# A Tyrosine on a Peroxiredoxin, and the Nanobody Around It

Begin with one side chain: a tyrosine in a loop of the target, with a methionine just before it and a glycine just after. How should a binder hold it? The target is a bacterial thioredoxin-dependent peroxiredoxin, from a family of enzymes that break down peroxides with a reactive cysteine. The binder is a nanobody, a single antibody domain that makes most of its contacts through three loops, CDR1, CDR2 and CDR3.

Every structure here is computed, and so is every outcome: we are told how binding is predicted to shift, not how it was seen to shift.

Target sequence: MEGKKAPTFTTIDQHGNQVSLADLQGKQVLLYFYPKDMTSGCTVEANGFEDLYDKFKKMNTEILAVSRDSQTSHQKFCEKEGLTFPILVDEDGSITETYGVWKEKSMYGKKYMGISRESFLIDESGVIIKHWDTVKPANHPQEVLDYLKELK

Starting binder sequence: QVQLVESGGGLVQAGDSLRLSCAASGLTFDEVALGWFRQAPGREREFVASISDYLHIMYGTDSVKGRFAISRDNAKNTMYLQMNSLKPEDTAVYYCAAEEELRPGVYTVYWGQGTQVTVSS

Residues are counted straight along each chain, not by an antibody numbering scheme. Our tyrosine is the target's Y108. In the starting model, the binder's A33, G35, A97 and E99 all hydrogen-bond to it through their backbones, and the E99 side chain bonds to Y108's backbone. The binder's S50 touches both Y108 and the target's M107. Further out, the binder's Y54 reaches the target's P35, T39, K105 and Y112.

Each design below alters the reference, meaning the best design so far. A design predicted to bind better becomes the new reference, with all its mutations.

## The M107 and Y108 surface

Q: Take L34Y in CDR1, M58L in CDR2 and E99N in CDR3. Classify their combined effect on predicted binding: increased, decreased or unchanged?

A: Decreased, and by a wide margin, in the prediction. In the reference, E99 holds Y108 through backbone and side chain, M58 lies against the target's M107 and K110, and L34 only grazes Y108. With the mutations, the model finds no reliable placement for the binder, so there are no new contacts to read. Asparagine is shorter than glutamate and uncharged, so it may fail to replace E99's side-chain bond, but three changes came together and none can be singled out. The reference stays.

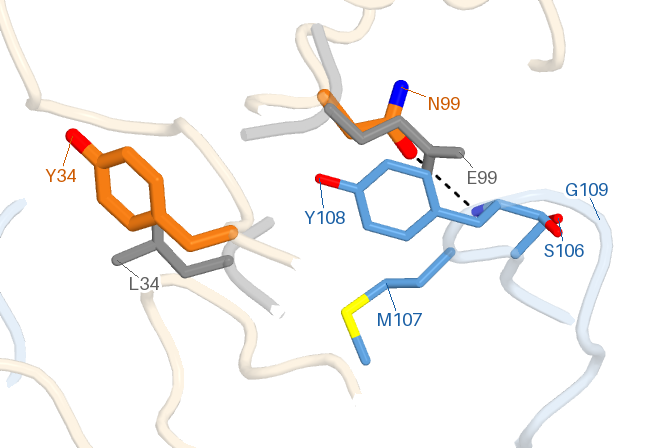
Close-up of E99N and L34Y near the target's S106, M107, Y108 and G109, with the old side chains in gray, the new ones in orange and the target's residues in blue. Throughout, dashed lines are the polar contacts of just the one model drawn; the discussion ignores those that don't recur across predictions.

Q: Now L34W in CDR1 with S50A in CDR2. Keep or toss, going by predicted binding?

A: Keep; binding is predicted to improve. Yet the contacts look much the same. W34 still only skims Y108, and A50 still rests on M107 and Y108, as S50 did. The contacts don't explain the gain, and the two mutations share the credit. Both carry forward, so the reference now has W34 and A50.

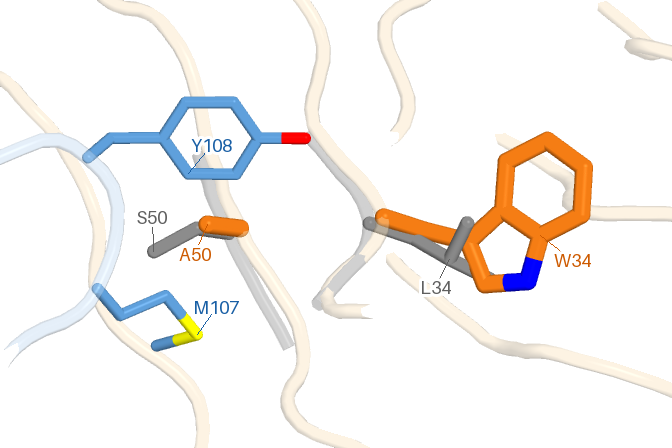
Close-up of S50A and L34W beside the target's M107 and Y108.

Q: Next, A33P in CDR1 and Y107K in CDR3. Would you keep this variant or drop it?

A: Keep it; the model expects better binding. P33 does what A33 did, touching M107 and bonding to Y108 through its backbone. The visible change is at 107, where the tyrosine hardly met the target's S106 and the lysine hydrogen-bonds to both its side chain and its backbone. The binder's E99 also gains contact with M107. Lysine's long, polar-tipped side chain suits a serine, which may be part of the gain, though the proline came along too. Both mutations join the reference.

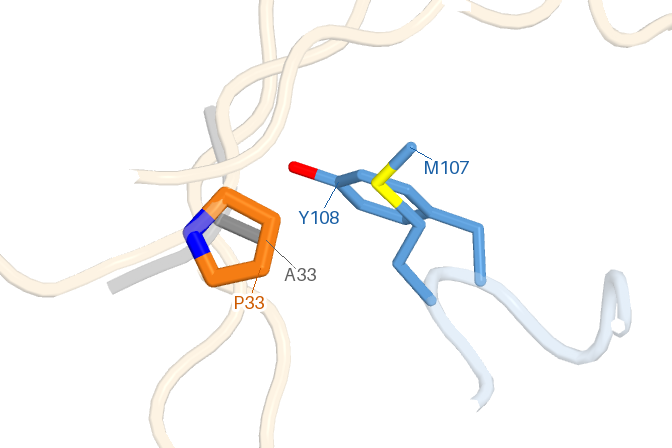
Close-up of A33P beside the target's M107 and Y108.

Q: What do A50D in CDR2 and A97L with A98R in CDR3 do to the predicted strength of the complex?

A: They weaken it severely, by the model's estimate. In the reference, A50 sits against M107 and Y108, A97 touches Y108 and bonds to it through its backbone, and A98 is only just in reach. After the change, the binder has no dependable position on the target. All three alanines become larger, and two become charged, which may suit this close, partly greasy surface badly. Which one matters most is unknown. The reference is unchanged.

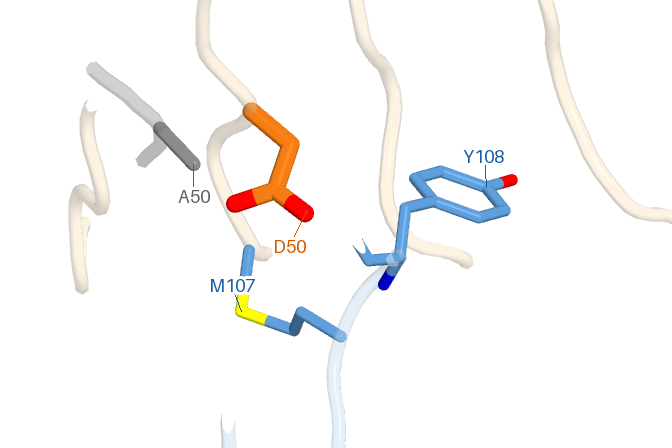
Close-up of A50D beside the target's M107 and Y108.

## From P35 across to K110 and Y112

Q: Briefly: G35F in CDR1, Y54I in CDR2, and predicted binding?

A: Impairs it, heavily. Here the binder still docks, but in a shifted pose. G35's backbone bond to Y108 is gone, although F35 now presses on M107 and Y108. Y54 had touched P35, T39, K105 and Y112 and hydrogen-bonded to the last two; I54 meets only P35 and W102 of the target. The binder's P33 also loses its backbone bond to Y108. Isoleucine has no hydroxyl, so it cannot make tyrosine's side-chain hydrogen bonds, a likely part of the loss. The reference stands.

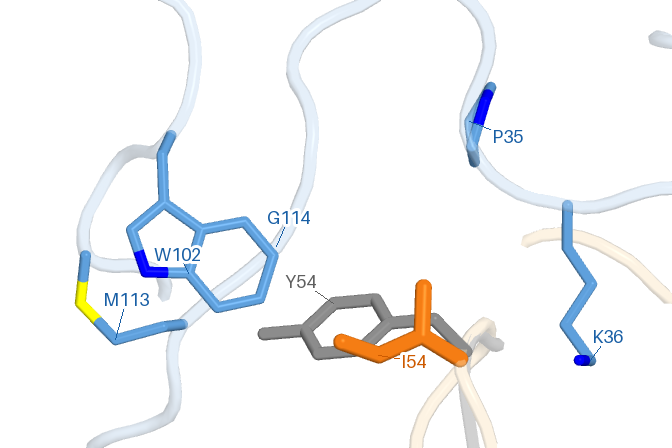
Close-up of Y54I, with the old binder laid onto the new pose, near the target's P35, K36, W102, M113 and G114.

Q: Try S52T and D53E in CDR2 with K107P in CDR3. Does this variant bind more tightly than the reference, as predicted?

A: No, far less tightly, in the model's view. That may surprise you, because E53 gains a salt bridge to the target's K105 and a hydrogen bond to its Y112, and T52 adds Y112 to the M107 contact S52 already had. On the other side of the ledger, P107 loses both bonds to S106, while the binder's H56 and M58 let go of Y112. Proline's side chain cannot hydrogen-bond as lysine's does, which may contribute. The new salt bridge, at any rate, doesn't rescue this combination, and the reference stays put.

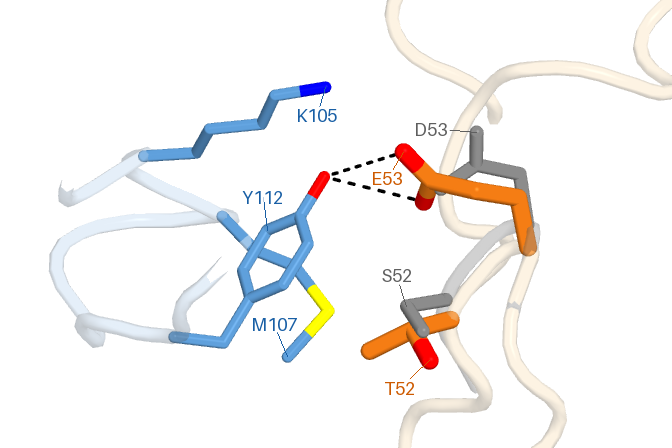
Close-up of S52T and D53E, with the old binder laid onto the new pose, near the target's K105, M107 and Y112.

Q: Consider W34Y and G35V in CDR1 with A50L in CDR2. Is predicted binding increased, decreased or unchanged?

A: Decreased, again by a large predicted margin. The reference has G35 bonding to Y108 through its backbone, A50 nestled against M107 and Y108, and W34 at the fringe of Y108. The mutant gets no trustworthy pose. Valine and leucine are bulkier than the glycine and alanine they replace, so crowding near Y108 is a fair guess, but the tryptophan changed as well. Nothing carries forward.

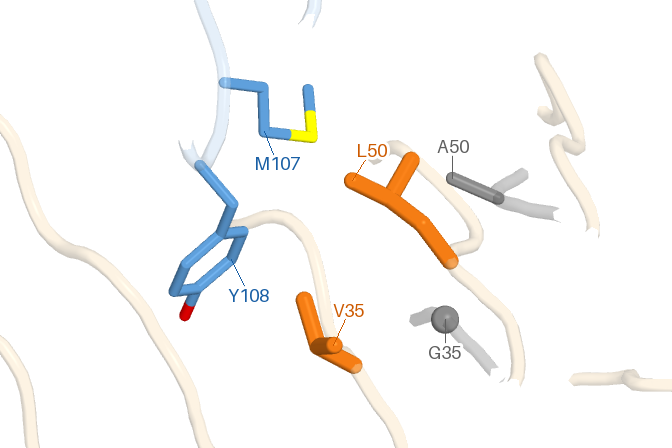
Close-up of A50L and G35V beside the target's M107 and Y108.

Q: P33A in CDR1, with D53N and M58L in CDR2: keep or toss, on predicted binding?

A: Keep; the prediction improves. Now look for the reason, and you won't find it in the contacts. A33 makes the same M107 contact and Y108 backbone bond as P33. N53 just reaches T39, as D53 did. L58 covers M107, K110 and Y112, exactly as M58 did. All three mutations enter the reference, and the credit stays shared.

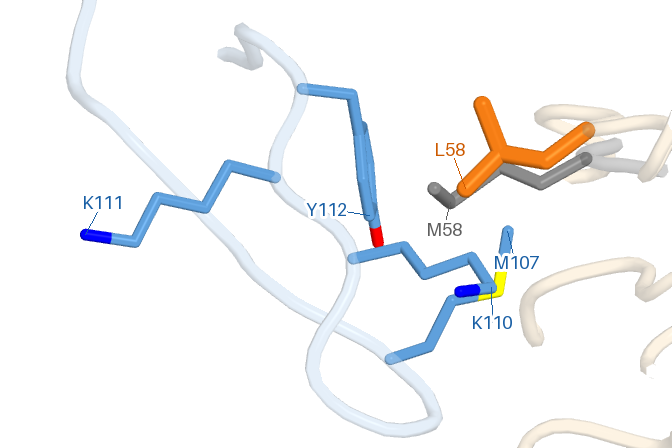
Close-up of M58L near the target's M107, K110, K111 and Y112.

## The S40 edge and back to the center

Q: D30N and E31D, both in CDR1. Would you keep this variant or drop it?

A: Either way; predicted binding hardly shifts. N30 settles against the target's S40, which D30 merely brushed, while D31 loses the faint touch E31 had on S40 and G41. Aspartate is shorter than glutamate, which may be why it falls short. These are small changes at an edge with little contact to begin with. The reference is kept as it was.

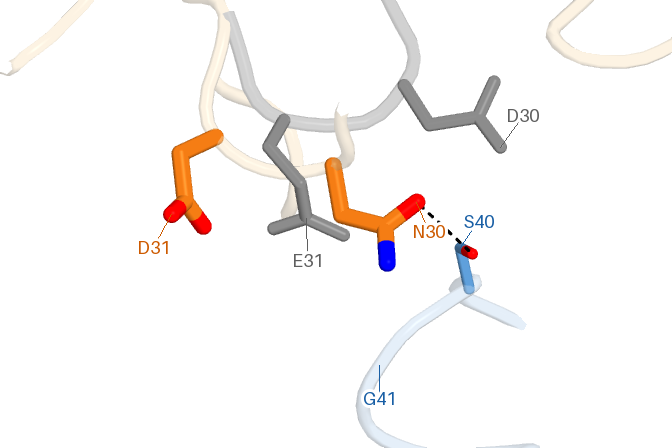
Close-up of D30N and E31D beside the target's S40 and G41.

Q: What do A50I in CDR2 and A98L with V109L in CDR3 do to the predicted strength of the complex?

A: They weaken it greatly, the model says. I50 keeps M107 and Y108 and even adds K110, and L109 stays on Y108 as V109 did. But A98's backbone bond to Y108 is lost, with L98 only grazing that tyrosine, and the binder's L58 drops Y112. The larger side chains may crowd the loops out of their best position, though the three cannot be told apart. The reference holds.

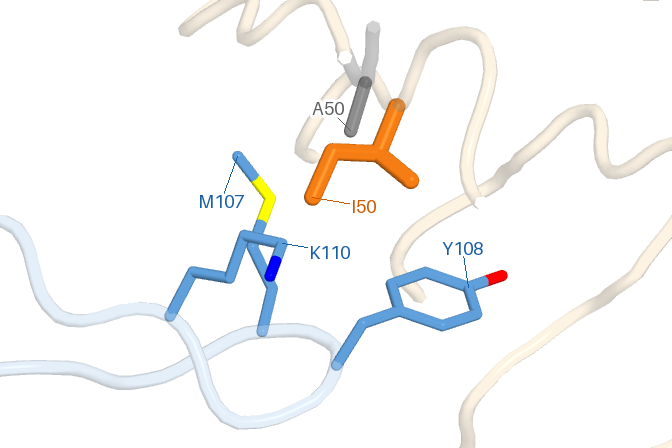
Close-up of A50I near the target's M107, Y108 and K110.

Q: Briefly: E31L in CDR1, K107H in CDR3, and predicted binding?

A: Impairs it, plainly though not drastically. K107's two hydrogen bonds to S106 disappear, and H107 finds no lasting contact. L31 also loses E31's light touch on S40 and G41. Histidine is shorter than lysine, so it may not reach S106, but the cost can't be split between the two mutations. Neither is adopted.

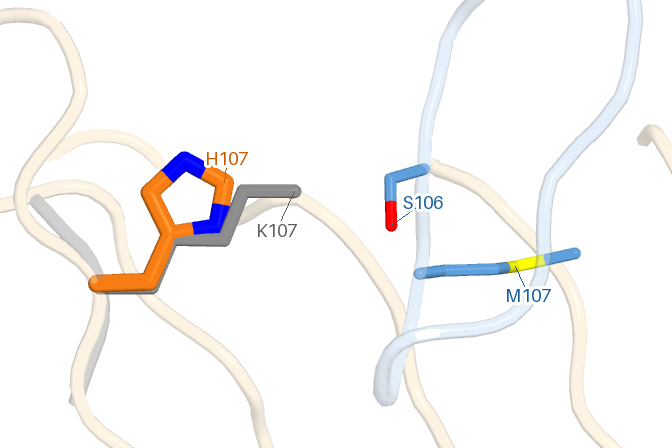
Close-up of K107H beside the target's S106 and M107.

## From the T39 pocket to Y108

Q: Y54L and L55Y, neighbors in CDR2. Is this variant predicted to bind more tightly than the reference?

A: No, much less tightly, by prediction. In the current reference, Y54 lies against P35, K36, T39 and C42 of the target and hydrogen-bonds to its R117. L54 keeps only P35 and T39. Next door, Y55 does gain a firmer hold on T39 than L55 had. Leucine has neither the ring nor the hydroxyl of tyrosine, which probably explains the missing bond, and a tyrosine one place along doesn't make up for it. The reference remains.

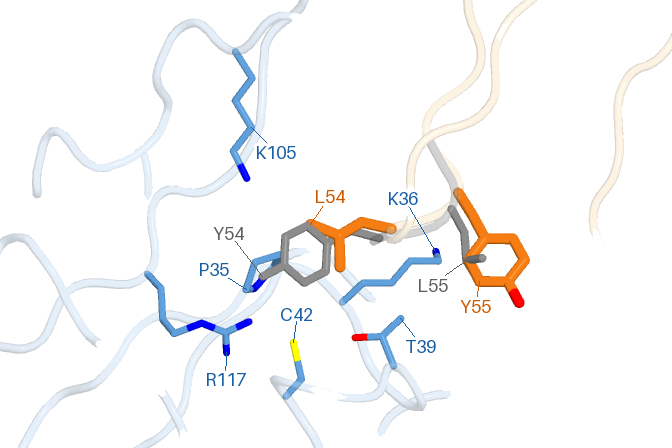
Close-up of Y54L and L55Y near the target's P35, K36, T39, C42, K105 and R117.

Q: Classify the effect of A50S in CDR2 with K107Y in CDR3 on predicted binding: increased, decreased or unchanged?

A: Unchanged, or nearly so, in the prediction. S50 touches M107 and Y108 just as A50 did; serine is almost as small as alanine, so it plausibly fits the same space. Y107 gives up the bonds to S106, while the binder's D30 gains one to S40. The reference is not replaced.

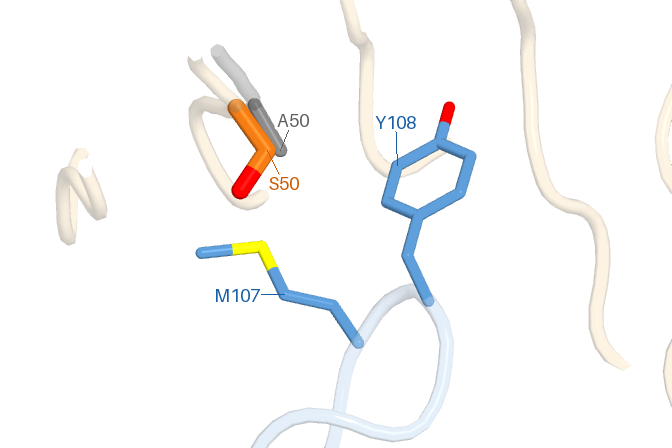
Close-up of A50S beside the target's M107 and Y108.

Q: A33L in CDR1, with A50V and L58W in CDR2: keep or toss, by predicted binding?

A: Toss; binding is predicted to suffer badly. The reference has A33 on M107 with a backbone bond to Y108, A50 on both of those residues, and L58 across M107, K110 and Y112. The mutant has no pose worth trusting. Every change adds bulk at a surface already in close contact, so crowding is the natural suspicion, shared among all three. The reference survives.

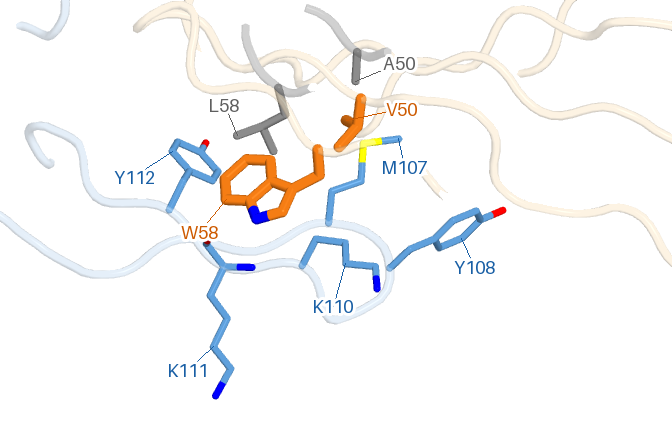
Close-up of L58W and A50V near the target's M107, Y108, K110, K111 and Y112.

Q: A50T and H56R in CDR2, A97Y in CDR3. Would you keep this variant or drop it?

A: Drop it; the model predicts a large loss. Before the change, A50 meets M107 and Y108, H56 lies on Y112, and A97 both touches Y108 and bonds to it through its backbone. Afterward, the binder's placement is too uncertain to interpret. Tyrosine is far larger than alanine, so A97Y may crowd Y108, but its two companions may matter as well. No mutation is taken up.

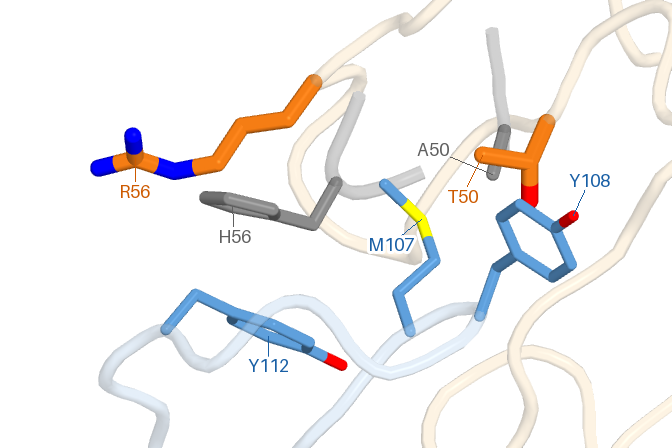
Close-up of A50T and H56R near the target's M107, Y108 and Y112.

Q: What do G35L in CDR1 and A97V in CDR3 do to the predicted strength of the complex?

A: They weaken it, clearly, in the prediction. L35 touches Y108 but without G35's backbone bond, and V97 loses both the contact and the backbone bond of A97. The binder's A33 and E99 lose their backbone bonds to Y108 too, and a new D30 bond to S40 doesn't compensate. The added bulk may hold the binder's backbone away from Y108, though the two mutations can't be separated. The reference is retained.

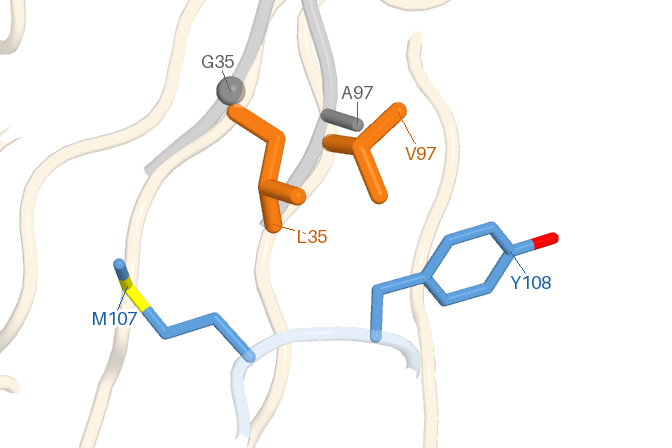
Close-up of G35L and A97V beside the target's M107 and Y108.

So the best design is the one that brought in P33A, D53N and M58L. Compared with the start, it carries L34W, S50A, D53N, M58L and Y107K, and its predicted binding is far better.

Final binder sequence: QVQLVESGGGLVQAGDSLRLSCAASGLTFDEVAWGWFRQAPGREREFVAAISNYLHILYGTDSVKGRFAISRDNAKNTMYLQMNSLKPEDTAVYYCAAEEELRPGVKTVYWGQGTQVTVSS

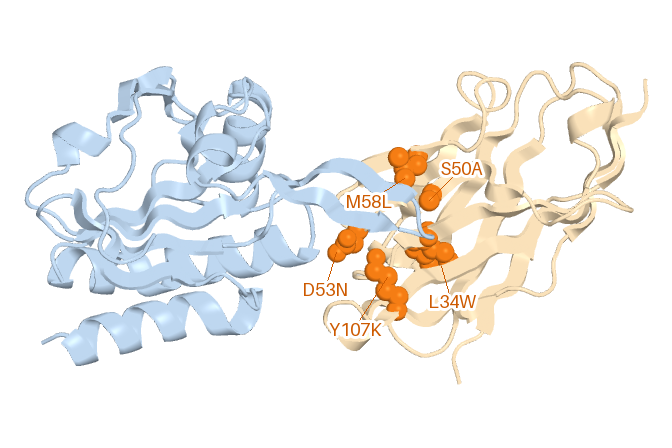
The whole final complex, with the target in pale blue, the binder in pale orange and the side chains that differ from the start as orange spheres.

## What this target wants from a binder

The predictions favor a binder that lets its backbone come close to Y108. That means small residues at 35, 97 and 98: every larger replacement tried there came in a losing design, though always with companions. Position 50 looks similar. Alanine and serine both seem acceptable, while aspartate, leucine, isoleucine, valine and threonine appeared only in designs that lost heavily. At 33, alanine and proline both keep the backbone bond, and leucine came with a failure.

Keep glutamate at 99, where both backbone and side chain hold Y108; its one replacement failed in company. Keep tyrosine at 54, whose ring and hydroxyl serve the region around P35, T39 and R117, since isoleucine and leucine both came with large losses. At 58, a medium-sized greasy side chain suits M107, K110 and Y112. Leucine sits in the best design despite appearing in an early failure, whereas tryptophan came with a loss.

Lysine at 107 offers S106 two hydrogen bonds, but they don't look essential, because tyrosine there, paired with A50S, cost almost nothing. Tryptophan at 34 arrived with a gain that the contacts don't explain. At the S40 edge, small polar swaps seem to matter little.

Above all, the predictions advise against adding bulk or charge beside Y108, and against trusting a new contact, even a salt bridge, without asking what the rest of the interface gave up for it.